# A nanobody against a stress-response A/B barrel protein

An exposed phenylalanine juts from a helix of our target, a stress-response A/B barrel domain-containing protein. Acidic side chains line the same helix, and a neighbouring helix presents a proline, leucines and a glutamate. Our binder is a nanobody, a single antibody domain with three variable loops, CDR1 to CDR3. Every structure and binding effect described here is computed rather than measured.

Target sequence: MLIHVVTFTFKPSISTSEIDEFQEDFKFFVDQIPYARNVRHGIDLGTRPNNASYALLAHFQDEADFQQYLDHPLHKELIQSTIVPKCESWLGTQFLTAE

Starting nanobody: DVQLVESGGGLVQPGGSLRLSCAASGFTISYGFMGWFRQAPGKEREFIGSIIWSIGYAFYAVSEKGRFTISRDNSKNTLYLQMNSLRPEDTAVYYCAASRVFQGSRHYEYWGQGTLVTVSS

Co-folded model of the target and the binder:
Amino acid sequence: MLIHVVTFTFKPSISTSEIDEFQEDFKFFVDQIPYARNVRHGIDLGTRPNNASYALLAHFQDEADFQQYLDHPLHKELIQSTIVPKCESWLGTQFLTAE
Amino acid sequence: DVQLVESGGGLVQPGGSLRLSCAASGFTISYGFMGWFRQAPGKEREFIGSIIWSIGYAFYAVSEKGRFTISRDNSKNTLYLQMNSLRPEDTAVYYCAASRVFQGSRHYEYWGQGTLVTVSS
């Protein structure tokens, strides 16, 4: 099992409507990726200092499925049209677990 | 100036098939998206699917049941919607739309006038 975790920090200027669009675009994208399993994503609770703004957690059966996700044509479009315009930074980690 | 012109609508019996076309002009679509929406009487406009023009990759609304196929002919600047196993519920005005950036299922920048598809029960 490959676990993919990404946190995103929104630009300070982001509006409530832009956050809503970010979530809609992310949901649309994830729904196009059936081999991304147990996907969870959402807005930080806003109760702790120094947290990111948004997080994604996804499971892949193996590294081949993760590579297919990275190379997915809509993944590139999400980065260019949704992530880059609305986020000042993001940080990703991938690790392997049993199974 | 961008113009999108749909054609191929009409009356079809349930279970039938229809192919819609959308001719694009005045737009360099090479780096953009074209897609199909529909609006049934009294209902909100519904996203069907779209295509990344440069590579021909089509993607669809999650609710789409696999009866519709989107394709394009780059040499003719034409988008297609192949509709199979048509049902009375598919009766709607079908719109071609285009965008320079990814919009998912949200509203697109440019719109055609629409073509009516009627599926008689």

Numbering runs sequentially along each chain and follows no antibody scheme. In the starting model, that phenylalanine, target Phe28, meets binder Phe47, Phe59, Phe102 and Ser105. CDR2 gathers around target Pro73, while CDR3 reaches toward target Glu21 and Asp25. Each round mutates the current lead, the best design so far, and is judged against it.

## Round 1: Q103R

Binder Gln103, in CDR3, only grazes target Asp25. The computed call on Q103R is better binding, and the variant becomes the current lead.

Arg103 also just brushes that aspartate, so direct contacts do not explain the gain. A side chain able to carry positive charge may simply suit this acidic neighbourhood.

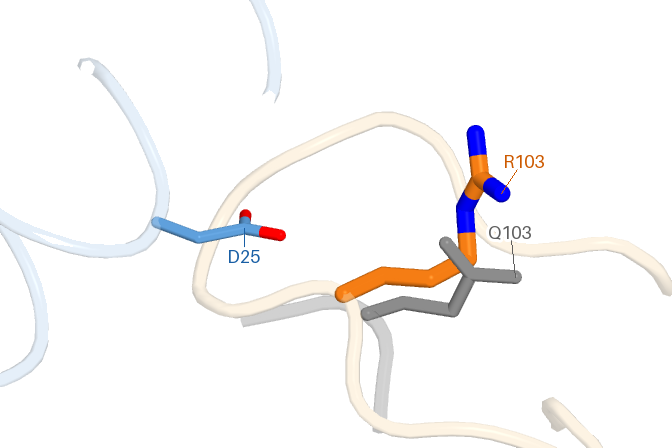
Q103R beside target Asp25, with the old side chain gray, the new one orange and the target residue blue. Throughout, dashed lines are the polar contacts of just the one model drawn; some don't hold up in repeat predictions, and the text doesn't count them.

## Round 2: F59T

Binder Phe59, in CDR2, rests against target Phe28 and Leu74. The F59T variant is predicted to associate far less readily than the current lead, so Phe59 stays.

No reliable bound arrangement emerges. The ring spans hydrophobic residues from both helices, and a small, polar threonine probably cannot fill that space.

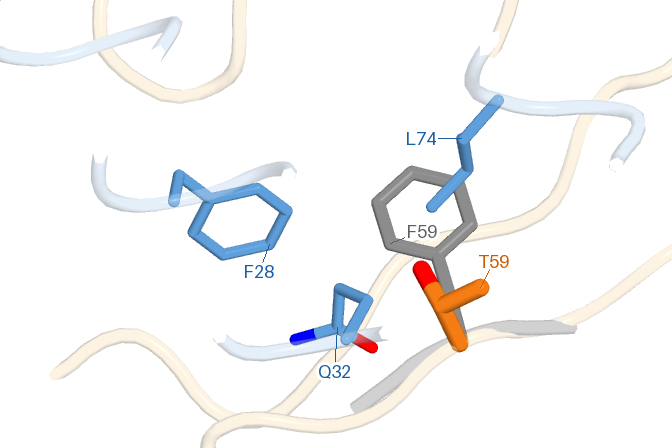
F59T laid onto the earlier design's pose, with target Phe28, Gln32 and Leu74.

## Round 3: Y57K and S105I

In CDR2, binder Tyr57 hydrogen-bonds to target His72 and lies against both it and Pro73. In CDR3, binder Ser105 touches target Phe28. Introducing Y57K with S105I is expected to lower binding sharply, and neither is kept.

The variant cannot be placed on the target with confidence. Losing the tyrosine's flat ring and hydrogen bond is a plausible cause, but the bulkier isoleucine could also contribute.

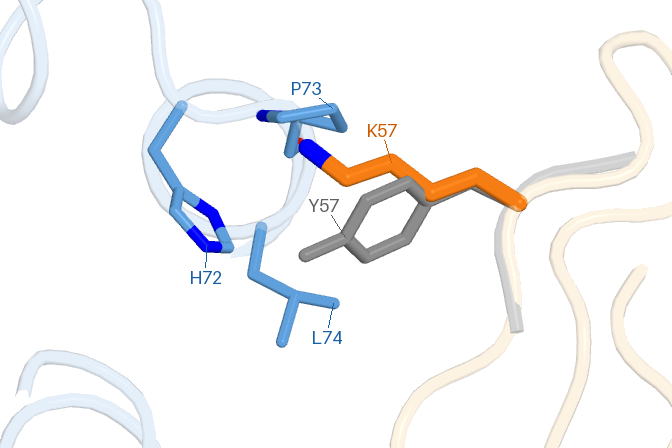
Y57K overlaid on the earlier design's pose, near target His72, Pro73 and Leu74.

## Round 4: F102K and G104L

Binder Phe102, in CDR3, nestles among target Asp25, Phe28, Leu74 and Glu77, while binder Gly104 skims the first two. Pairing F102K with G104L is likely a major setback, and the current lead stands.

The modelled complex is too uncertain to show new contacts. Lysine may bring charge into a largely hydrophobic hollow, and leucine may crowd or stiffen the loop. This round cannot separate the two effects.

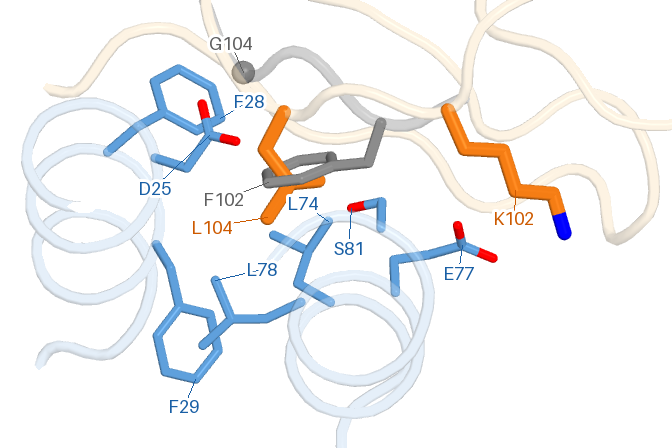
F102K and G104L among target Asp25, Phe28, Phe29, Leu74, Glu77, Leu78 and Ser81.

## Round 5: I29S and R100K

Neither binder Ile29, in CDR1, nor binder Arg100, in CDR3, keeps steady contact with the target. Together, I29S and R100K are predicted to make the nanobody bind better, and both join Q103R in the current lead.

The new residues make no lasting contact either, which leaves the gain unexplained. An effect on loop shape is possible, but neither mutation can take the credit alone.

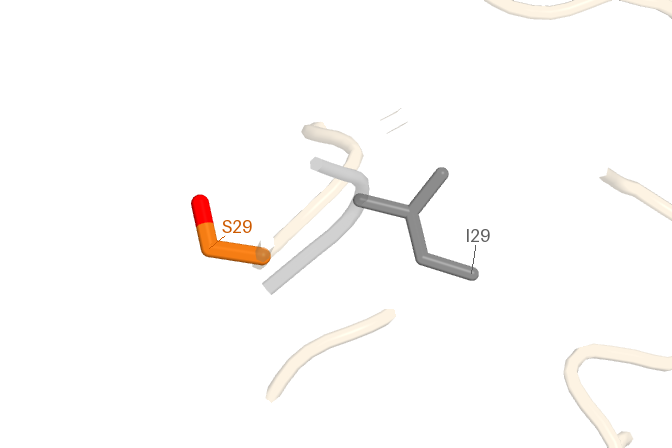
I29S, with the old binder laid onto the new pose and no target residue near enough to draw.

## Round 6: R103H

Binder Arg103 makes only glancing contact with target Asp25. Under R103H, modelled binding is better, so histidine replaces arginine in the current lead.

His103 hydrogen-bonds to target Asp25 and fits against both it and Ser81. Nearby, binder Arg106 gains a salt bridge to target Glu24, binder His107 gains a hydrogen bond to target Glu21, and binder Ser105 eases off target Phe28. The compact ring seems to seat the loop better, suggesting that fit matters more here than a full positive charge.

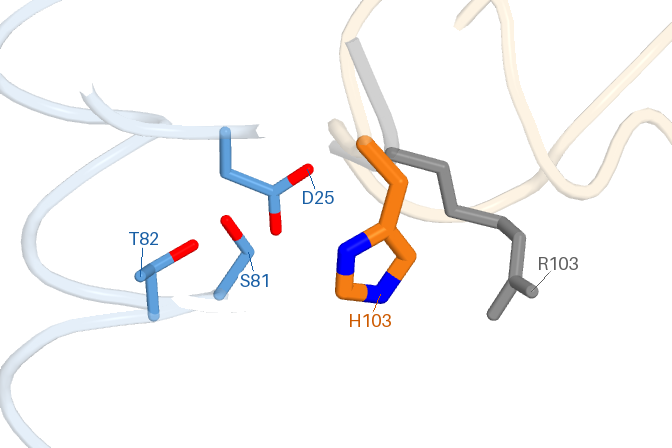
R103H with target Asp25, Ser81 and Thr82.

## Round 7: F102N

Binder Phe102 now contacts target Phe28, Leu74, Glu77 and Leu78, with a backbone hydrogen bond to target Ser81. For F102N, the computed call is far worse binding, and the mutation is dropped.

No trustworthy pose is found. This time position 102 changes alone, so the loss can be assigned to it. Asparagine is presumably too short and polar to replace a ring lodged between the helices.

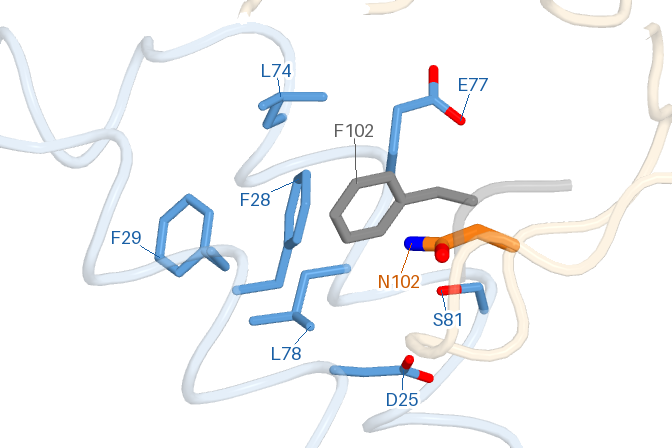
F102N laid onto the earlier design's pose, amid target Asp25, Phe28, Phe29, Leu74, Glu77, Leu78 and Ser81.

## Round 8: I55R and S105R

Binder Ile55, in CDR2, leans on target Pro73, and binder Ser105 now scarcely reaches target Phe28. A variant carrying I55R and S105R is predicted to associate much less readily than the current lead, and is set aside.

Arg55 still touches the proline but sits near target Lys76, a like charge. Binder Arg105 forms a salt bridge with target Glu24, while binder His103 loses its packing against target Asp25. Repulsion or a disturbed CDR3 could be responsible. Notice that a new salt bridge does not guarantee a net gain.

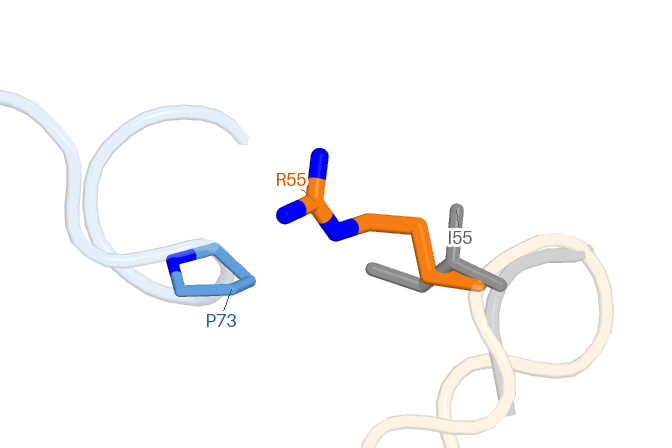
I55R beside target Pro73.

## Round 9: I52K

Binder Ile52, in CDR2, sits against target Pro73 and Leu74. Introducing I52K is expected to lower binding greatly, so isoleucine is retained.

Lys52 leaves those partners to form a salt bridge with target Glu77. Binder Tyr57 picks up contact with target Leu74, and binder Arg106 loses its packing against target Glu24. The new ion pair probably cannot repay the lost hydrophobic fit and the cost of stripping water from a lysine.

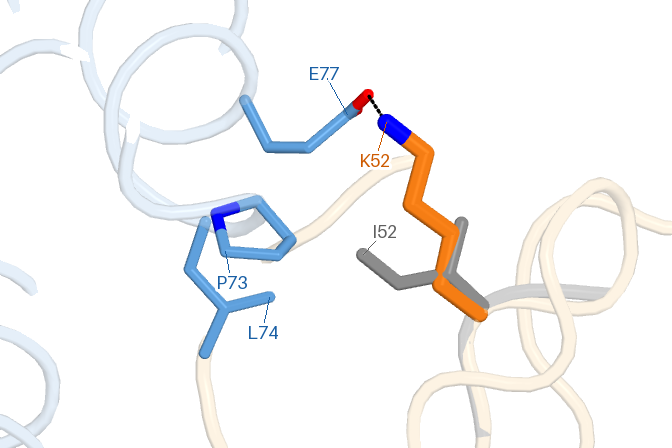
I52K with target Pro73, Leu74 and Glu77.

## Round 10: R106N

Binder Arg106, in CDR3, lies along target Glu21 and Glu24 and forms salt bridges with both and with Asp25. R106N is likely a setback, and it is not carried forward.

Asn106 only brushes target Glu24. Binder His103 also shifts its packing from target Asp25 and Ser81 to Glu21. The simplest reading is that a short, neutral amide cannot engage the acidic cluster as arginine does.

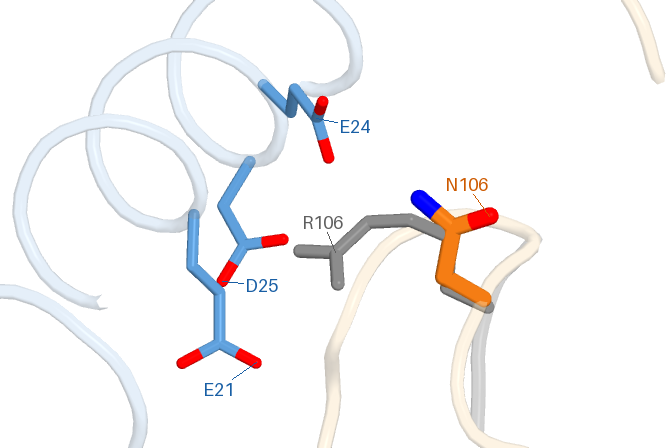
R106N facing target Glu21, Glu24 and Asp25.

## Round 11: F33I

Binder Phe33, in CDR1, presses against target Glu77. F33I is predicted to make the nanobody bind far worse, so the current lead is unchanged.

Ile33 hardly reaches the glutamate, which binder Ile52 now contacts, and binder His103 loses its packing against target Asp25. Hydrophobicity alone appears insufficient here, and the ring's reach and flat shape probably matter.

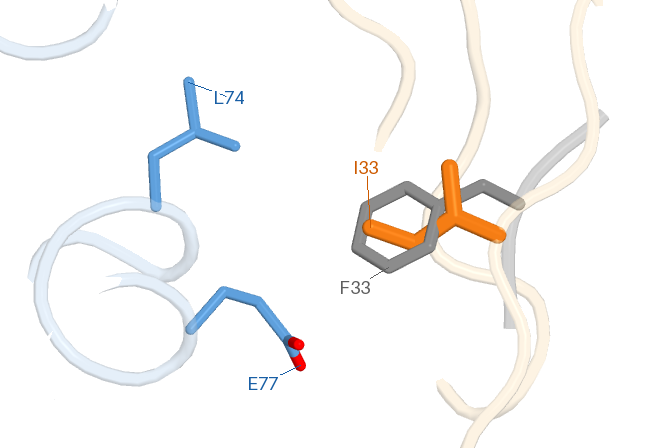
F33I near target Leu74 and Glu77.

## Round 12: R106E

We return to binder Arg106 and its salt bridges with target Glu21, Glu24 and Asp25. Under R106E, computed binding is far worse, and arginine stays.

Glu106 puts a negative charge beside target Glu24. Binder His103 loses its hydrogen bond to target Asp25 and its packing there and at Ser81. New contacts, from binder Phe102 to target Phe29 and binder His107 to target Glu24, do not compensate. Repulsion likely compounds the loss of attraction, which would explain why glutamate fares worse than asparagine.

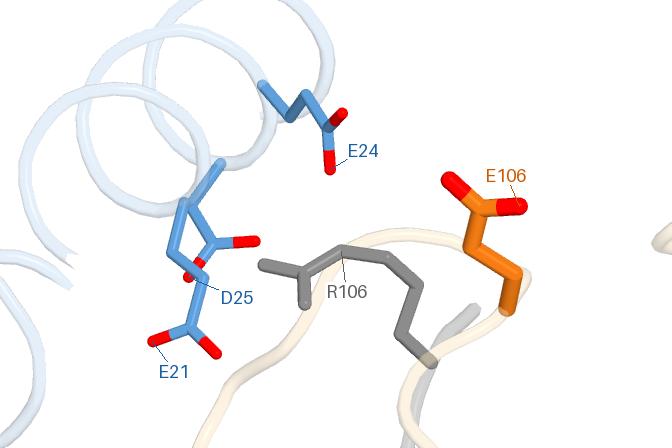
R106E with target Glu21, Glu24 and Asp25.

## Round 13: F102H and H103Y

Binder Phe102 sits among target Phe28, Leu74, Glu77 and Leu78, while binder His103 hydrogen-bonds to target Asp25 and touches Ser81. The predicted call on F102H with H103Y is far worse binding, and both are discarded.

The variant has no dependable placement on the target. Both positions remain aromatic, so having rings is apparently not enough. Histidine may be too polar at 102, tyrosine too large at 103, or both.

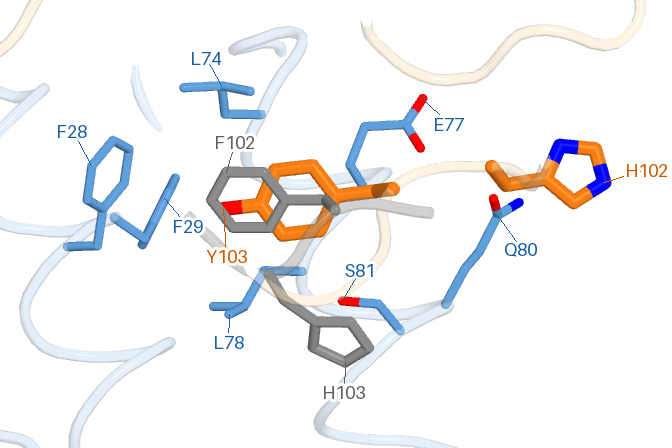
F102H and H103Y overlaid on the earlier design's pose, with target Phe28, Phe29, Leu74, Glu77, Leu78, Gln80 and Ser81.

## Round 14: R106G

This mutation removes the side chain through which binder Arg106 pairs with target Glu21, Glu24 and Asp25. The R106G variant is expected to associate far less readily than the current lead, and is not adopted.

Gly106 makes no stable contact. Binder Ser105 settles back onto target Phe28, but binder His103 loses its hold on target Asp25 and Ser81, including the hydrogen bond that survives with Asn106. Glycine may loosen the loop as well as forfeit the salt bridges.

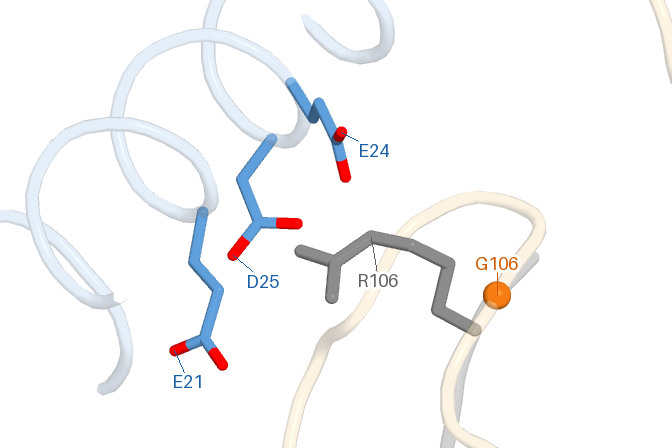
R106G beside target Glu21, Glu24 and Asp25.

## Round 15: H107Y

Binder His107, in CDR3, hydrogen-bonds to target Glu21. Introducing H107Y is predicted to lower binding steeply, so histidine remains.

Tyr107 finds no steady partner, and binder His103 again lets go of target Asp25 and Ser81. Tyrosine can donate a hydrogen bond, but its hydroxyl lies farther from the backbone. That geometry probably misses the glutamate and unsettles the loop.

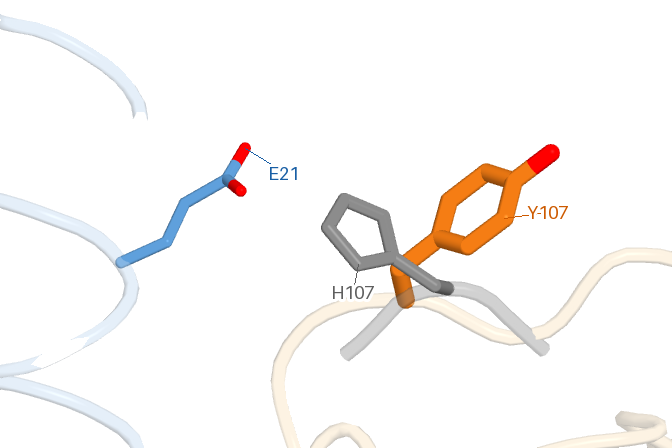
H107Y near target Glu21.

## Round 16: I55L

Binder Ile55 rests on target Pro73, and I55L moves its branch point without changing its size. The mutation is likely a wash, and the current lead keeps isoleucine.

Leu55 touches the same proline. This contact seems to accept either shape of medium-sized hydrophobic side chain.

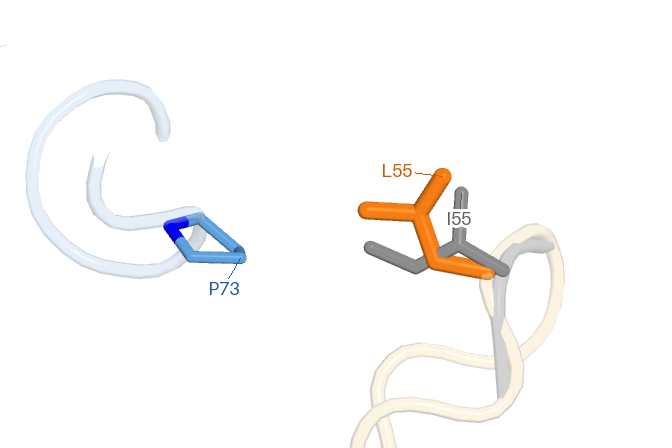
I55L beside target Pro73.

## The best design

The best design in the series is the lead from round 6, which differs from the start by I29S, R100K and Q103H. It is predicted to bind far better than the starting nanobody, and its interface is modelled with confidence.

Final nanobody: DVQLVESGGGLVQPGGSLRLSCAASGFTSSYGFMGWFRQAPGKEREFIGSIIWSIGYAFYAVSEKGRFTISRDNSKNTLYLQMNSLRPEDTAVYYCAASKVFHGSRHYEYWGQGTLVTVSS

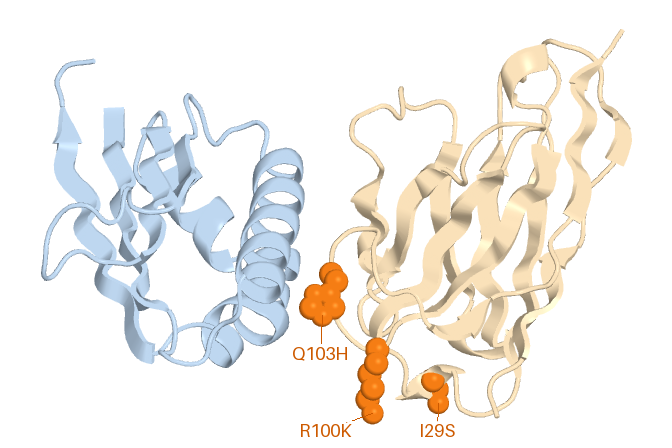
The whole final complex, with the target pale blue, the binder pale orange and side chains that differ from the start as orange spheres.

## What this target wants from a binder

The predictions favor a hydrophobic centre, with binder Phe59 and Phe102 covering target Phe28 and Leu74, binder Ile52 on target Pro73 and Leu74, and binder Phe33 against target Glu77. Binder position 55 takes isoleucine or leucine. Binder Tyr57, at target His72, looks worth keeping, although it is never changed alone. Framework residues Phe47, Tyr60 and Val62 contact target Phe28, Gln32 and Asp31 respectively, but are untested.

Along the acidic helix, the predictions favor well-placed charge and hydrogen bonds from CDR3. That means arginine at 106 for target Glu21, Glu24 and Asp25, histidine at 103 for target Asp25, and histidine at 107 for target Glu21. These contacts appear coupled, since changes at binder positions 106 and 107 also disturb His103. Binder Ser29 and Lys100 are favored as a pair, for reasons the contacts do not reveal.

The models argue against smaller or polar replacements for the phenylalanines at binder positions 33, 59 and 102, against removing or reversing the charge at 106, and against tyrosine at 107. They also discourage giving up an existing hydrophobic fit to gain a salt bridge.